Designing a minibinder against aspartate carbamoyltransferase

The target is aspartate carbamoyltransferase from Halomonadaceae, an enzyme of pyrimidine biosynthesis. All structures and binding effects described here are computed estimates, not measurements.

Target sequence: MTSHLLSVDSLSRDWVDHLLRVAGRMEPIASRRKVTRVLEGAVLGNLFFEASTRTRVSFNAAFCRLGGSVCDTTGFTFSSMAKGESLYDTSRVMSGYCDALVMRHPDQGSVAEFAEAVNVPVINGGDGPGEHPSQALLDLYTIDKEFTRLGKHLAGAHLLLTGDLKYGRTVHSLIKLLSLYEPLRITLVSPPGLEMPRHLIDLVASRGHRIEERESLDSDFSDLDVVYTTRIQKERFTEELSESFAGVSQNFRVDKAFLDRHCSATTVVMHPLPRDSRPGANDLDVDLNGDPRLAIFRQTDNGIPVRMAIFATLLQVEDLIERDLRDVGWFVPRTFGVDDRTL

Starting binder sequence: GEEELREILEEYKEELEEEPDDDRERLFEYQLDDLLRYFKKKGGEEGKNGDPDVTEEQYSELYSLFFRALVWDDEEAEEELYEKLREIFR

Computed backbone of the complex, before any changes:
Amino acid sequence: MTSHLLSVDSLSRDWVDHLLRVAGRMEPIASRRKVTRVLEGAVLGNLFFEASTRTRVSFNAAFCRLGGSVCDTTGFTFSSMAKGESLYDTSRVMSGYCDALVMRHPDQGSVAEFAEAVNVPVINGGDGPGEHPSQALLDLYTIDKEFTRLGKHLAGAHLLLTGDLKYGRTVHSLIKLLSLYEPLRITLVSPPGLEMPRHLIDLVASRGHRIEERESLDSDFSDLDVVYTTRIQKERFTEELSESFAGVSQNFRVDKAFLDRHCSATTVVMHPLPRDSRPGANDLDVDLNGDPRLAIFRQTDNGIPVRMAIFATLLQVEDLIERDLRDVGWFVPRTFGVDDRTL
Amino acid sequence: GEEELREILEEYKEELEEEPDDDRERLFEYQLDDLLRYFKKKGGEEGKNGDPDVTEEQYSELYSLFFRALVWDDEEAEEELYEKLREIFR
């Protein structure tokens, strides 16, 4: 039984499937149709020793949606307290104030060490070069939700992962998580020097998935079910790319032309954000805004029900959610903009 | 030397300050790999074994020292970073 969420490596398919079902049950609350107070009186310690605004805010919002309260911290305050003194003492003190903790720290393994010192659930919000388990879970939930709407199945699906596959750590956790499922077709496209680490490719292949690398987006793709893009740090590649790729296309942009040429009406386009919207960027183009295949804002929205599901599962209240549901008492606009269009 | 490391860290710091905090991790690892390549080159030829530059354990330690030196302005971590890099790439 997992009392913490520290890495993707510790997750079983059964646990993930359970979590995704719980996330689905959070949808009425996450969409602000219902309210619950199953965590009324509970306090989350939201401990960010390294800044990460979207991660911090989304965990805060998710805990509040379950009726709980949040103590947020950021910056050097905790680094000063923990440095040289004792991570044990800091963690023990904070665990006395809180019923659950989210922790982001630059030292790999420190979140796990922190979790050993406390008797409350701990969620890893990022531990240096380590893991991003909550992002991987919300990405999988997004794929599952989009496929259900489209009448598609994950088994045998063809995923294109493109962009910075070396330093873009979101795709590392995602591919590990996806590898728990029935065989997939995974195509990787990245600039030279930004390839997916070999050990991850080998891991995924060893689990029975078809994984291949291609040099450019000019390849003939068919049957793309998911296009997952990641930002390329343009400033690092401007001159070196030009020199290394004389006469070779430098287009790693995913735009409407790419989708119209290589994808179907049921292809799901994803990006963890932020994207580089500057002219000439090798990223996900803004000309896709309003295209029904573009799922990026539905993807970010899904971070709430998934993080709610994480809290509810770790605090063992997932069976109580529906007992305390009430209609919201305030106005909630229900109109979606062009970027959320599914038709 | 130590002075060269400080100059490199100042350039990296300026680059990081221009990057949104939600996306700094990618640039930070790129900068760390650049630093490792720089020190490997300064160490000269060591042999023809084709060994990895650093182990996962060494990378994690270097990441922590680099973060503390660069983001938290920790002078002790900067000194430890220099000594560790010299030890690894002797």
């Amino acid at each position: 039984m997992t009392s913490h969420l520290l890495s993707v490596d510790s997750l079983s398919r059964d646990w993930v499937d359970h979590l995704l079902r719980v996330a689905g049950r959070m949808e009425p609350i996450a969409s602000r149709r219902k309210v619950t107070r199953v965590l009324e009186g509970a306090v989350l310690g939201n401990l960010f020793f390294e800044a990460s605004t979207r991660t911090r805010v989304s965990f805060n919002a998710a805990f509040c949606r379950l009726g709980g309260s949040v103590c947020d911290t950021t910056g050097f305050t905790f680094s000063s307290m923990a440095k040289g003194e004792s991570l044990y003492d800091t963690s023990r003190v904070m665990s006395g104030y809180c019923d659950a903790l989210v922790m982001r720290h630059p030292d790999q393994g420190s979140v796990a060490e922190f979790a050993e010192a406390v008797n409350v659930p701990v969620i890893n919000g990022g531990d240096g070069p380590g893991e991003h388990p909550s992002q991987a879970l919300l990405d999988l939930y997004t794929i599952d939700k989009e496929f259900t709407r489209l009448g598609k199945h994950l088994a045998g699906a063809h995923l294109l992962l493109t962009g910075d596959l070396k330093y873009g750590r979101t795709v590392h956790s995602l591919i590990k998580l996806l590898s728990l499922y029935e065989p997939l077709r995974i195509t990787l496209v990245s600039p030279p020097g930004l390839e997916m680490p070999r050990h991850l490719i080998d891991l995924v292949a060893s689990r029975g998935h078809r994984i291949e690398e291609r040099e450019s987006l000019d390849s003939d793709f068919s049957d793309l079910d998911v296009v997952y893009t990641t930002r390329i740090q343009k400033e690092r590649f401007t001159e070196e790319l030009s020199e290394s790729f004389a006469g070779v296309s430098q287009n790693f942009r995913v735009d409407k032309a790419f989708l119209d040429r290589h994808c179907s009406a049921t292809t799901v386009v994803m990006h963890p954000l932020p994207r580089d919207s500057r002219p000439g960027a090798n990223d996900l183009d803004v000309d896709l805004n309003g295209d029904p295949r573009l799922a990026i804002f539905r993807q970010t929205d899904n971070g709430i029900p998934v993080r709610m599901a994480i809290f509810a599962t770790l605090l063992q209240v997932e069976d109580l959610i529906e007992r305390d549901l009430r209609d919201v008492g305030w106005f909630v606009p229900r109109t979606f903009g062009v970027d959320d269009r599914t038709l | 030397g130590e002075e060269e490391l400080r100059e490199i860290l100042e350039e990296y710091k300026e680059e990081l300050e221009e990057e949104p905090d939600d996306d700094r991790e990618r640039l930070f690892e790129y900068q760390l790999d650049d630093l490792l390549r720089y020190f490997k080159k300064k160490g000269g030829e060591e042999g023809k074994n084709g060994d990895p530059d650093v182990t996962e354990e060494q990378y994690s330690e270097l990441y922590s020292l680099f973060f503390r030196a660069l983001v938290w302005d920790d002078e002790e971590a900067e000194e430890e970073l220099y000594e560790k890099l010299r030890e690894i790439f002797r």

The 90-residue binder rests mainly on its second and third helices. Helix 2 sets acidic side chains against target R54, R104, R169 and R231, and lies along target Y167. Helix 3 lays aromatic rings on the target loops bearing F49, P106 and P129. Each variant is built on the best design so far, called the template, and compared with it.

1. Y63Q changes a helix 3 tyrosine that lies against target P106, G128 and P129. Predicted binding is sharply reduced. The variant cannot be placed reliably, but glutamine probably lacks the broad surface needed to cover these loops.

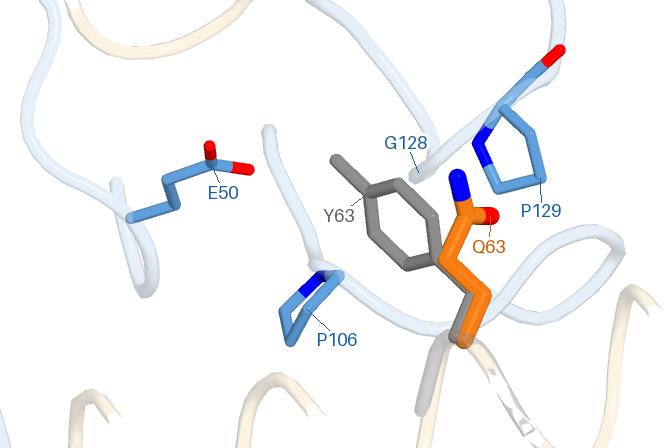
Y63Q near target P106, G128 and P129, with the old side chain gray, the new one orange and target residues blue. Throughout, dashed lines are the polar contacts of just the one model drawn; the text counts only contacts that most of the models share.

2. D21F/Y30L alters helix 2, where D21 touches target A51 and hydrogen-bonds to T53, and Y30 contacts target Y167, R236 and F237. The pair is expected to hurt badly. No dependable binding geometry emerges; losing either the polar anchor or the tyrosine ring could be responsible.

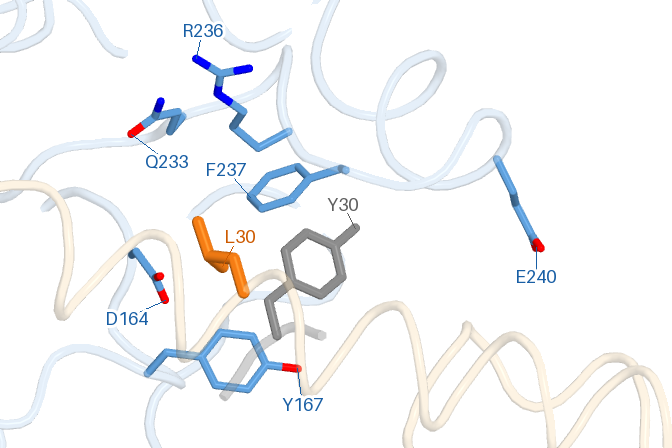
Y30L with target Y167, R236 and F237.

3. E19L/D33E replaces a loop glutamate that pairs with target R231 and hydrogen-bonds to Q233, and lengthens a helix 2 aspartate hydrogen-bonded to target Y167. This is expected to reduce affinity. The new contacts are uncertain, though leucine cannot keep the salt bridge and the longer acid may fit Y167 less well.

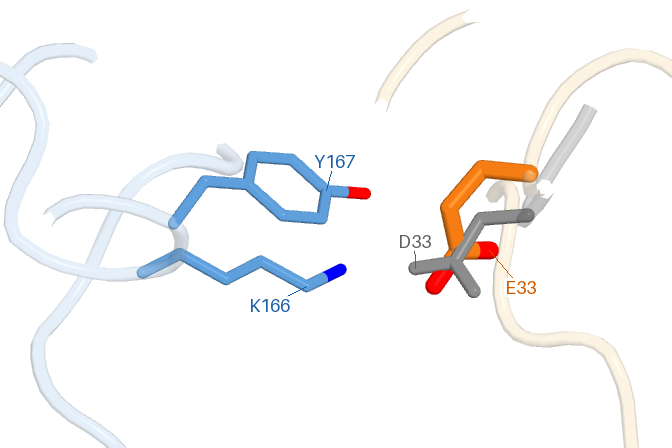
D33E beside target K166 and Y167.

4. Y59F/Y63F removes the hydroxyls from two helix 3 tyrosines on target P129, with Y63 also covering target P106 and G128. The change is predicted to destabilize the complex greatly, leaving its arrangement unresolved. Since both rings remain, at least one hydroxyl seems to matter.

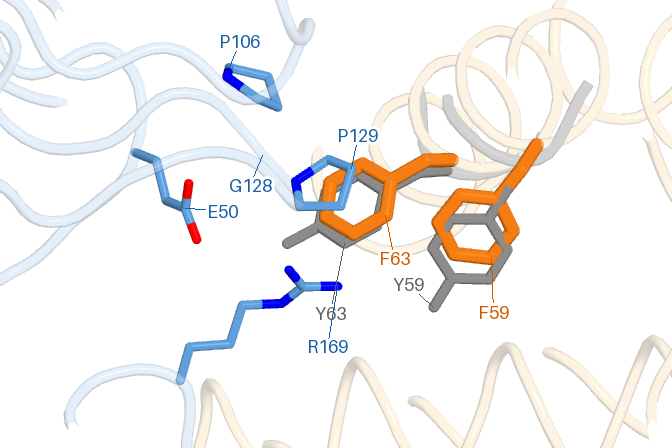
Y59F and Y63F among target E50, P106, P129 and R169.

5. E25Q/N49I neutralizes a helix 2 glutamate that pairs with target R104 and hydrogen-bonds to H132, and changes a loop asparagine with no lasting target contact. Predicted binding is improved, and this becomes the template. Q25 hydrogen-bonds to the backbone of target G128, binder D21 gains contact with target S52, and I49 finds no steady partner. An amide can donate hydrogen bonds as well as accept them, which may suit this site, but neither substitution is tested alone.

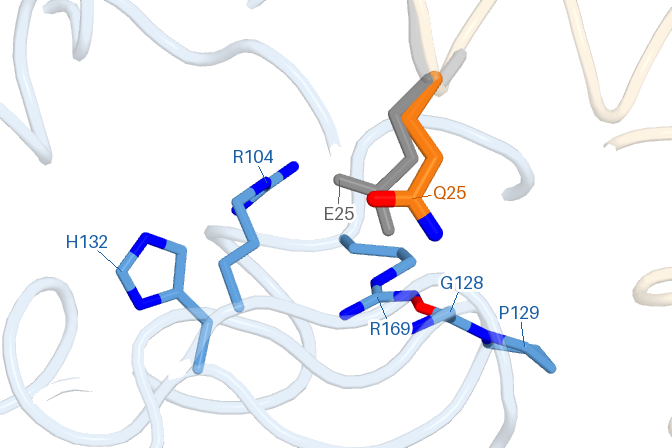
E25Q with target R104, G128 and H132.

6. R26L replaces a helix 2 arginine that now forms a salt bridge with target D164 and lies against Y167 and R231. The substitution is expected to enhance affinity and is carried forward. L26 nestles against target Y167, R231 and Q233. Binder Y30 now reaches target D164, while binder Y63 and the G50 backbone hydrogen-bond to target E50 and K166, respectively. Leucine probably fills the space without putting a positive charge beside R231.

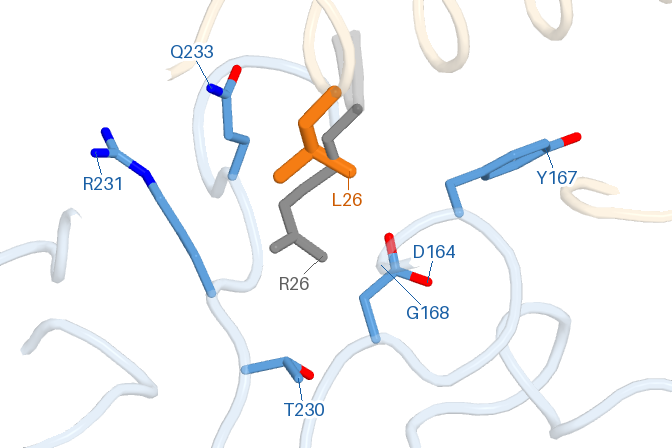
R26L among target D164, Y167, R231 and Q233.

7. D22E/Y59I lengthens the helix 2 aspartate that holds the backbone of target T53 and R54 and pairs with R54's charge, and removes a helix 3 ring from target P129. A large loss of affinity is predicted, with no trustworthy placement. Those backbone hydrogen bonds may need aspartate's short reach, although the missing ring could also explain it.

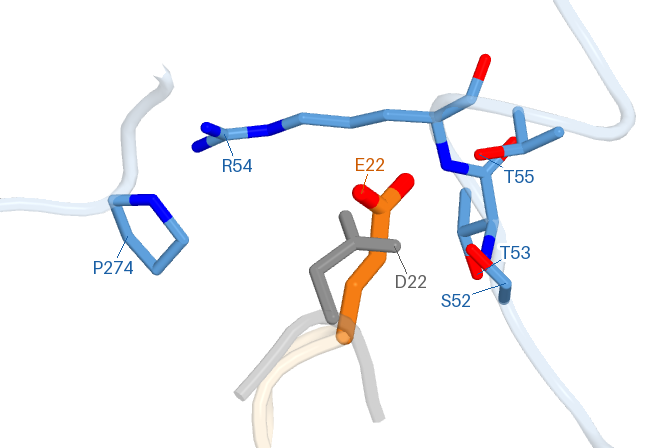
D22E beside target S52, T53 and R54.

8. D23F/E29Y puts aromatics in place of two helix 2 acids. D23 pairs with target R231 and touches P274; E29 pairs with target R169 and touches Y167. Predicted binding falls steeply. No clear pose is found, but neither ring can form a salt bridge, a plausible cost on this arginine-rich surface.

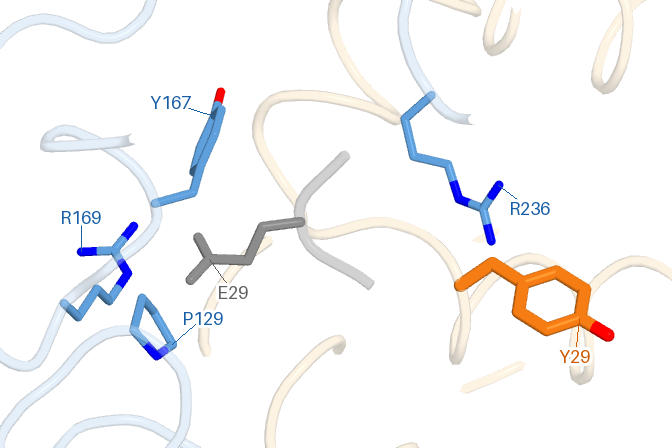
E29Y near target P129, Y167 and R169.

9. D21T/F67I changes the helix 2 aspartate on target A51 and T53, and a helix 3 phenylalanine on target E50 and P106. Together they are expected to reduce affinity greatly. T21 only grazes target R231 and P274, I67 retains just P106, and binder D23 and Q25 lose their bonds to target R231 and R104. This suggests that the start of helix 2 slips, though either substitution could contribute.

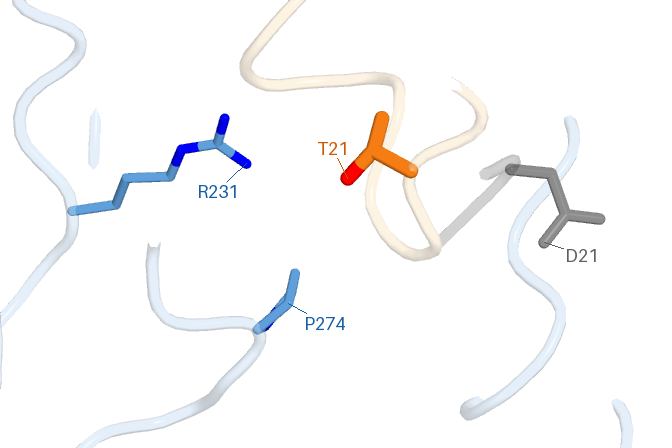
D21T with target R231 and P274.

10. P52V replaces a loop proline that brushes target K166 and Y167. Predicted binding is essentially unchanged, so the template stays. V52 makes no persistent contact, suggesting that this position contributes little.

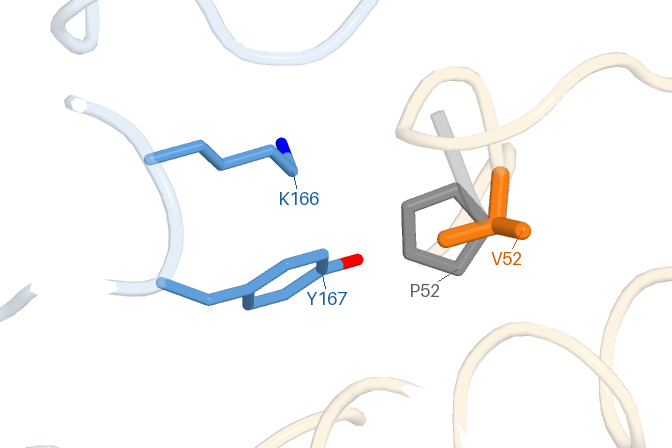
P52V near target K166 and Y167.

11. F28M/G50E changes a helix 2 phenylalanine without a steady target partner and the loop glycine whose backbone bonds to target K166. Expected affinity is about the same, and neither substitution is kept. M28 skims target E50, while binder E50 loses the K166 bond. Elsewhere, hydrogen bonds to target R104 and Q108 disappear as binder D22 gains target S52 and binder D33 pairs with target R236. The gains and losses may cancel.

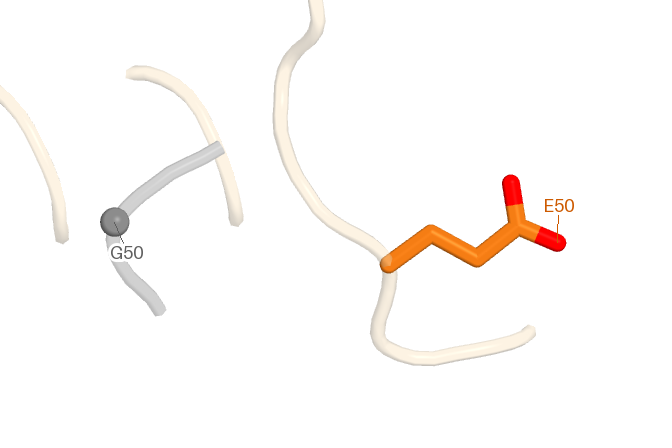
G50E, with no target residue close enough to be drawn.

12. E29D/D34E shortens the helix 2 acid on target Y167 and R169, and lengthens another that has no regular contact. The pair is predicted to be roughly neutral and is not adopted. D29 keeps the R169 salt bridge and E34 just reaches target R236, while binder Y63 loses target E50 and P106. Either acid apparently can serve at position 29.

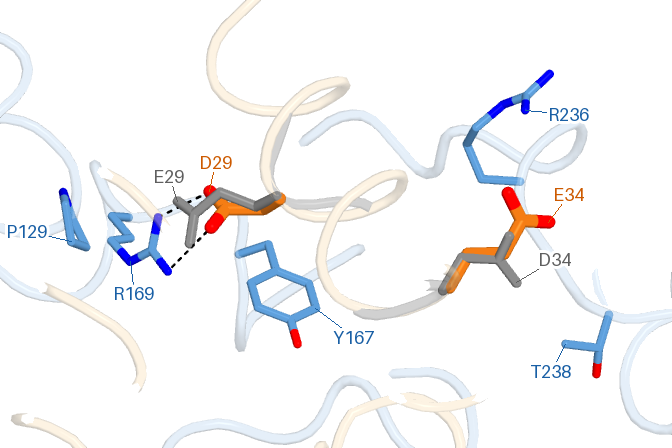
E29D and D34E with target Y167, R169 and R236.

13. D23I/G50Q replaces the helix 2 aspartate contacting target R231, Q233 and P274, along with the loop glycine at target K166. The complex is predicted to be much less stable, and its geometry is uncertain. Because position 50 tolerates glutamate in variant 11, losing the D23 charge is the likelier cause.

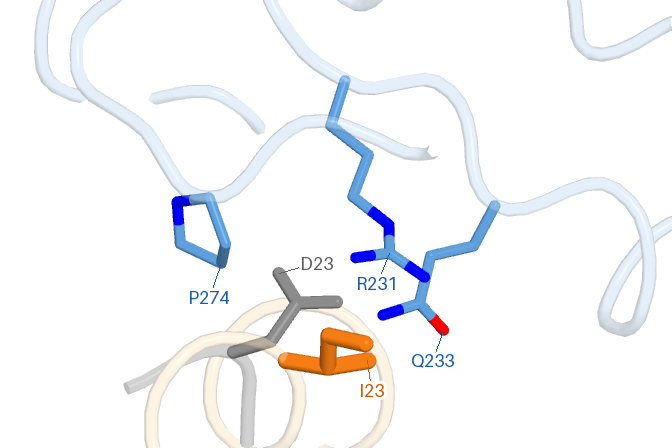
D23I beside target R231, Q233 and P274.

14. L26Y/I49K enlarges the helix 2 leucine on target Y167, R231 and Q233, and adds charge at a loop position now lightly touching target G193 and L194. This is expected to hurt severely. Y26 keeps only R231, K49 has no stable partner, and binder D21, D22 and Q25 lose contacts with target A51, T53 and G128. The bulky ring may displace helix 2, though the lysine cannot be ruled out.

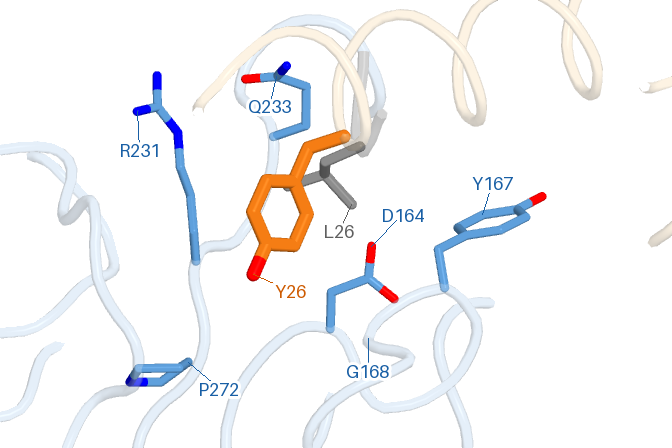
L26Y among target D164, Y167, R231 and Q233.

15. S60A/R68K alters helix 3, where S60 hydrogen-bonds to target Q108 and R68 pairs with target D107. The combination is expected to help and joins the template. A60 rests against Q108, K68 preserves the salt bridge, and binder Q25 trades target R104 and G128 for the backbone of Y167. Alanine may steady the helix while providing a small packing surface, but its share of the gain is unknown.

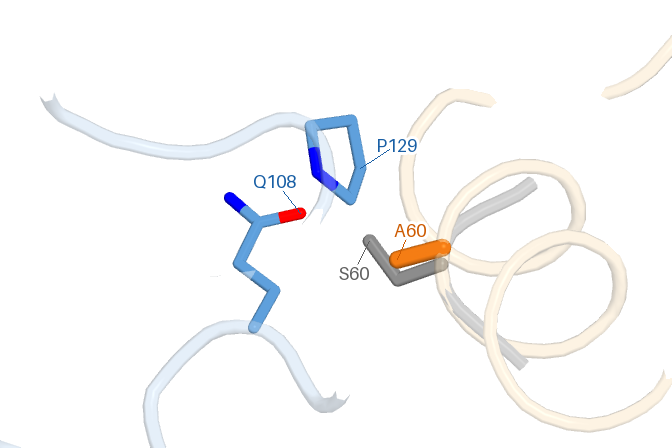
S60A near target Q108 and P129.

16. E29F/E80K replaces the helix 2 glutamate on target Y167 and R169, and reverses a helix 4 charge with no sustained target contact. Predicted binding is reduced, so the template stands. F29 lies against target P129, Y167 and R169 without the salt bridge, K80 remains unengaged, and binder Y12 and E15 lose target R236. Added packing and new salt bridges elsewhere seem not to make up for the missing acid.

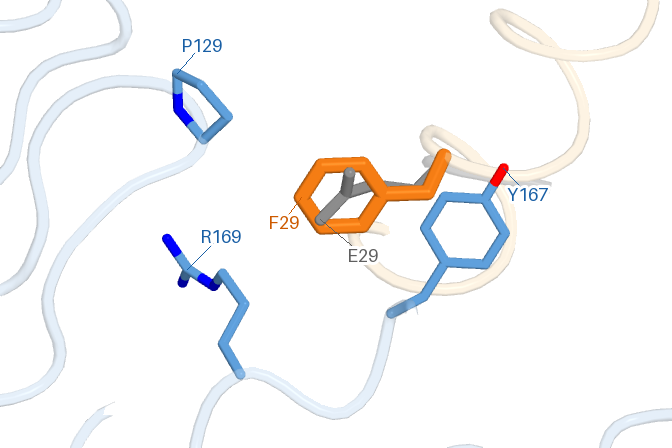
E29F with target P129, Y167 and R169.

The best design is variant 15, which carries E25Q/R26L/N49I/S60A/R68K. Its predicted binding is far better than that of the starting design, and its interface is modelled with confidence.

Final binder sequence: GEEELREILEEYKEELEEEPDDDRQLLFEYQLDDLLRYFKKKGGEEGKIGDPDVTEEQYAELYSLFFKALVWDDEEAEEELYEKLREIFR

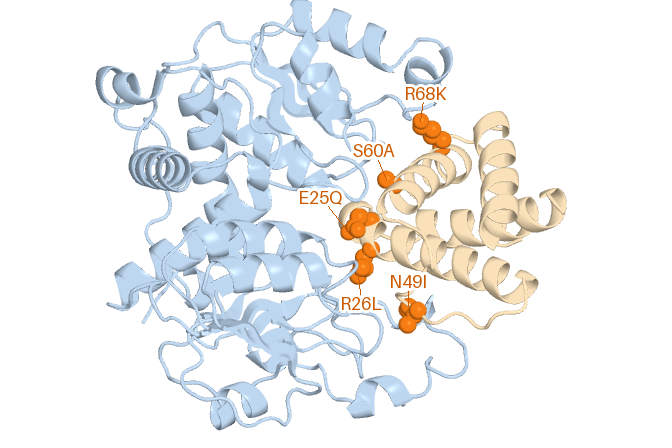
The final complex, with the target pale blue, the binder pale orange and side chains that differ from the start as orange spheres.

Against this target, the predictions favor a helix 2 that meets the arginines with acids: binder D22 at target R54, D23 at R231, and glutamate or aspartate at position 29 facing R169. Binder D21 anchors the start of that helix on target T53. Between the acids, neutral side chains are preferred: leucine at 26, the only gain shown in isolation, and probably glutamine at 25. Binder Y30 and D33 continue the interface along target Y167.

On helix 3, the predictions favor tyrosines at 59 and 63 and phenylalanine at 67 over the target's P106 and P129 loops, with alanine at 60 against target Q108 and a positive charge at 68 for target D107. They argue against swapping the interface acids for hydrophobic residues, placing arginine or a bulky ring at 26, and trimming the interface aromatics. Most of those warnings come from paired substitutions, so they are less certain for any single position.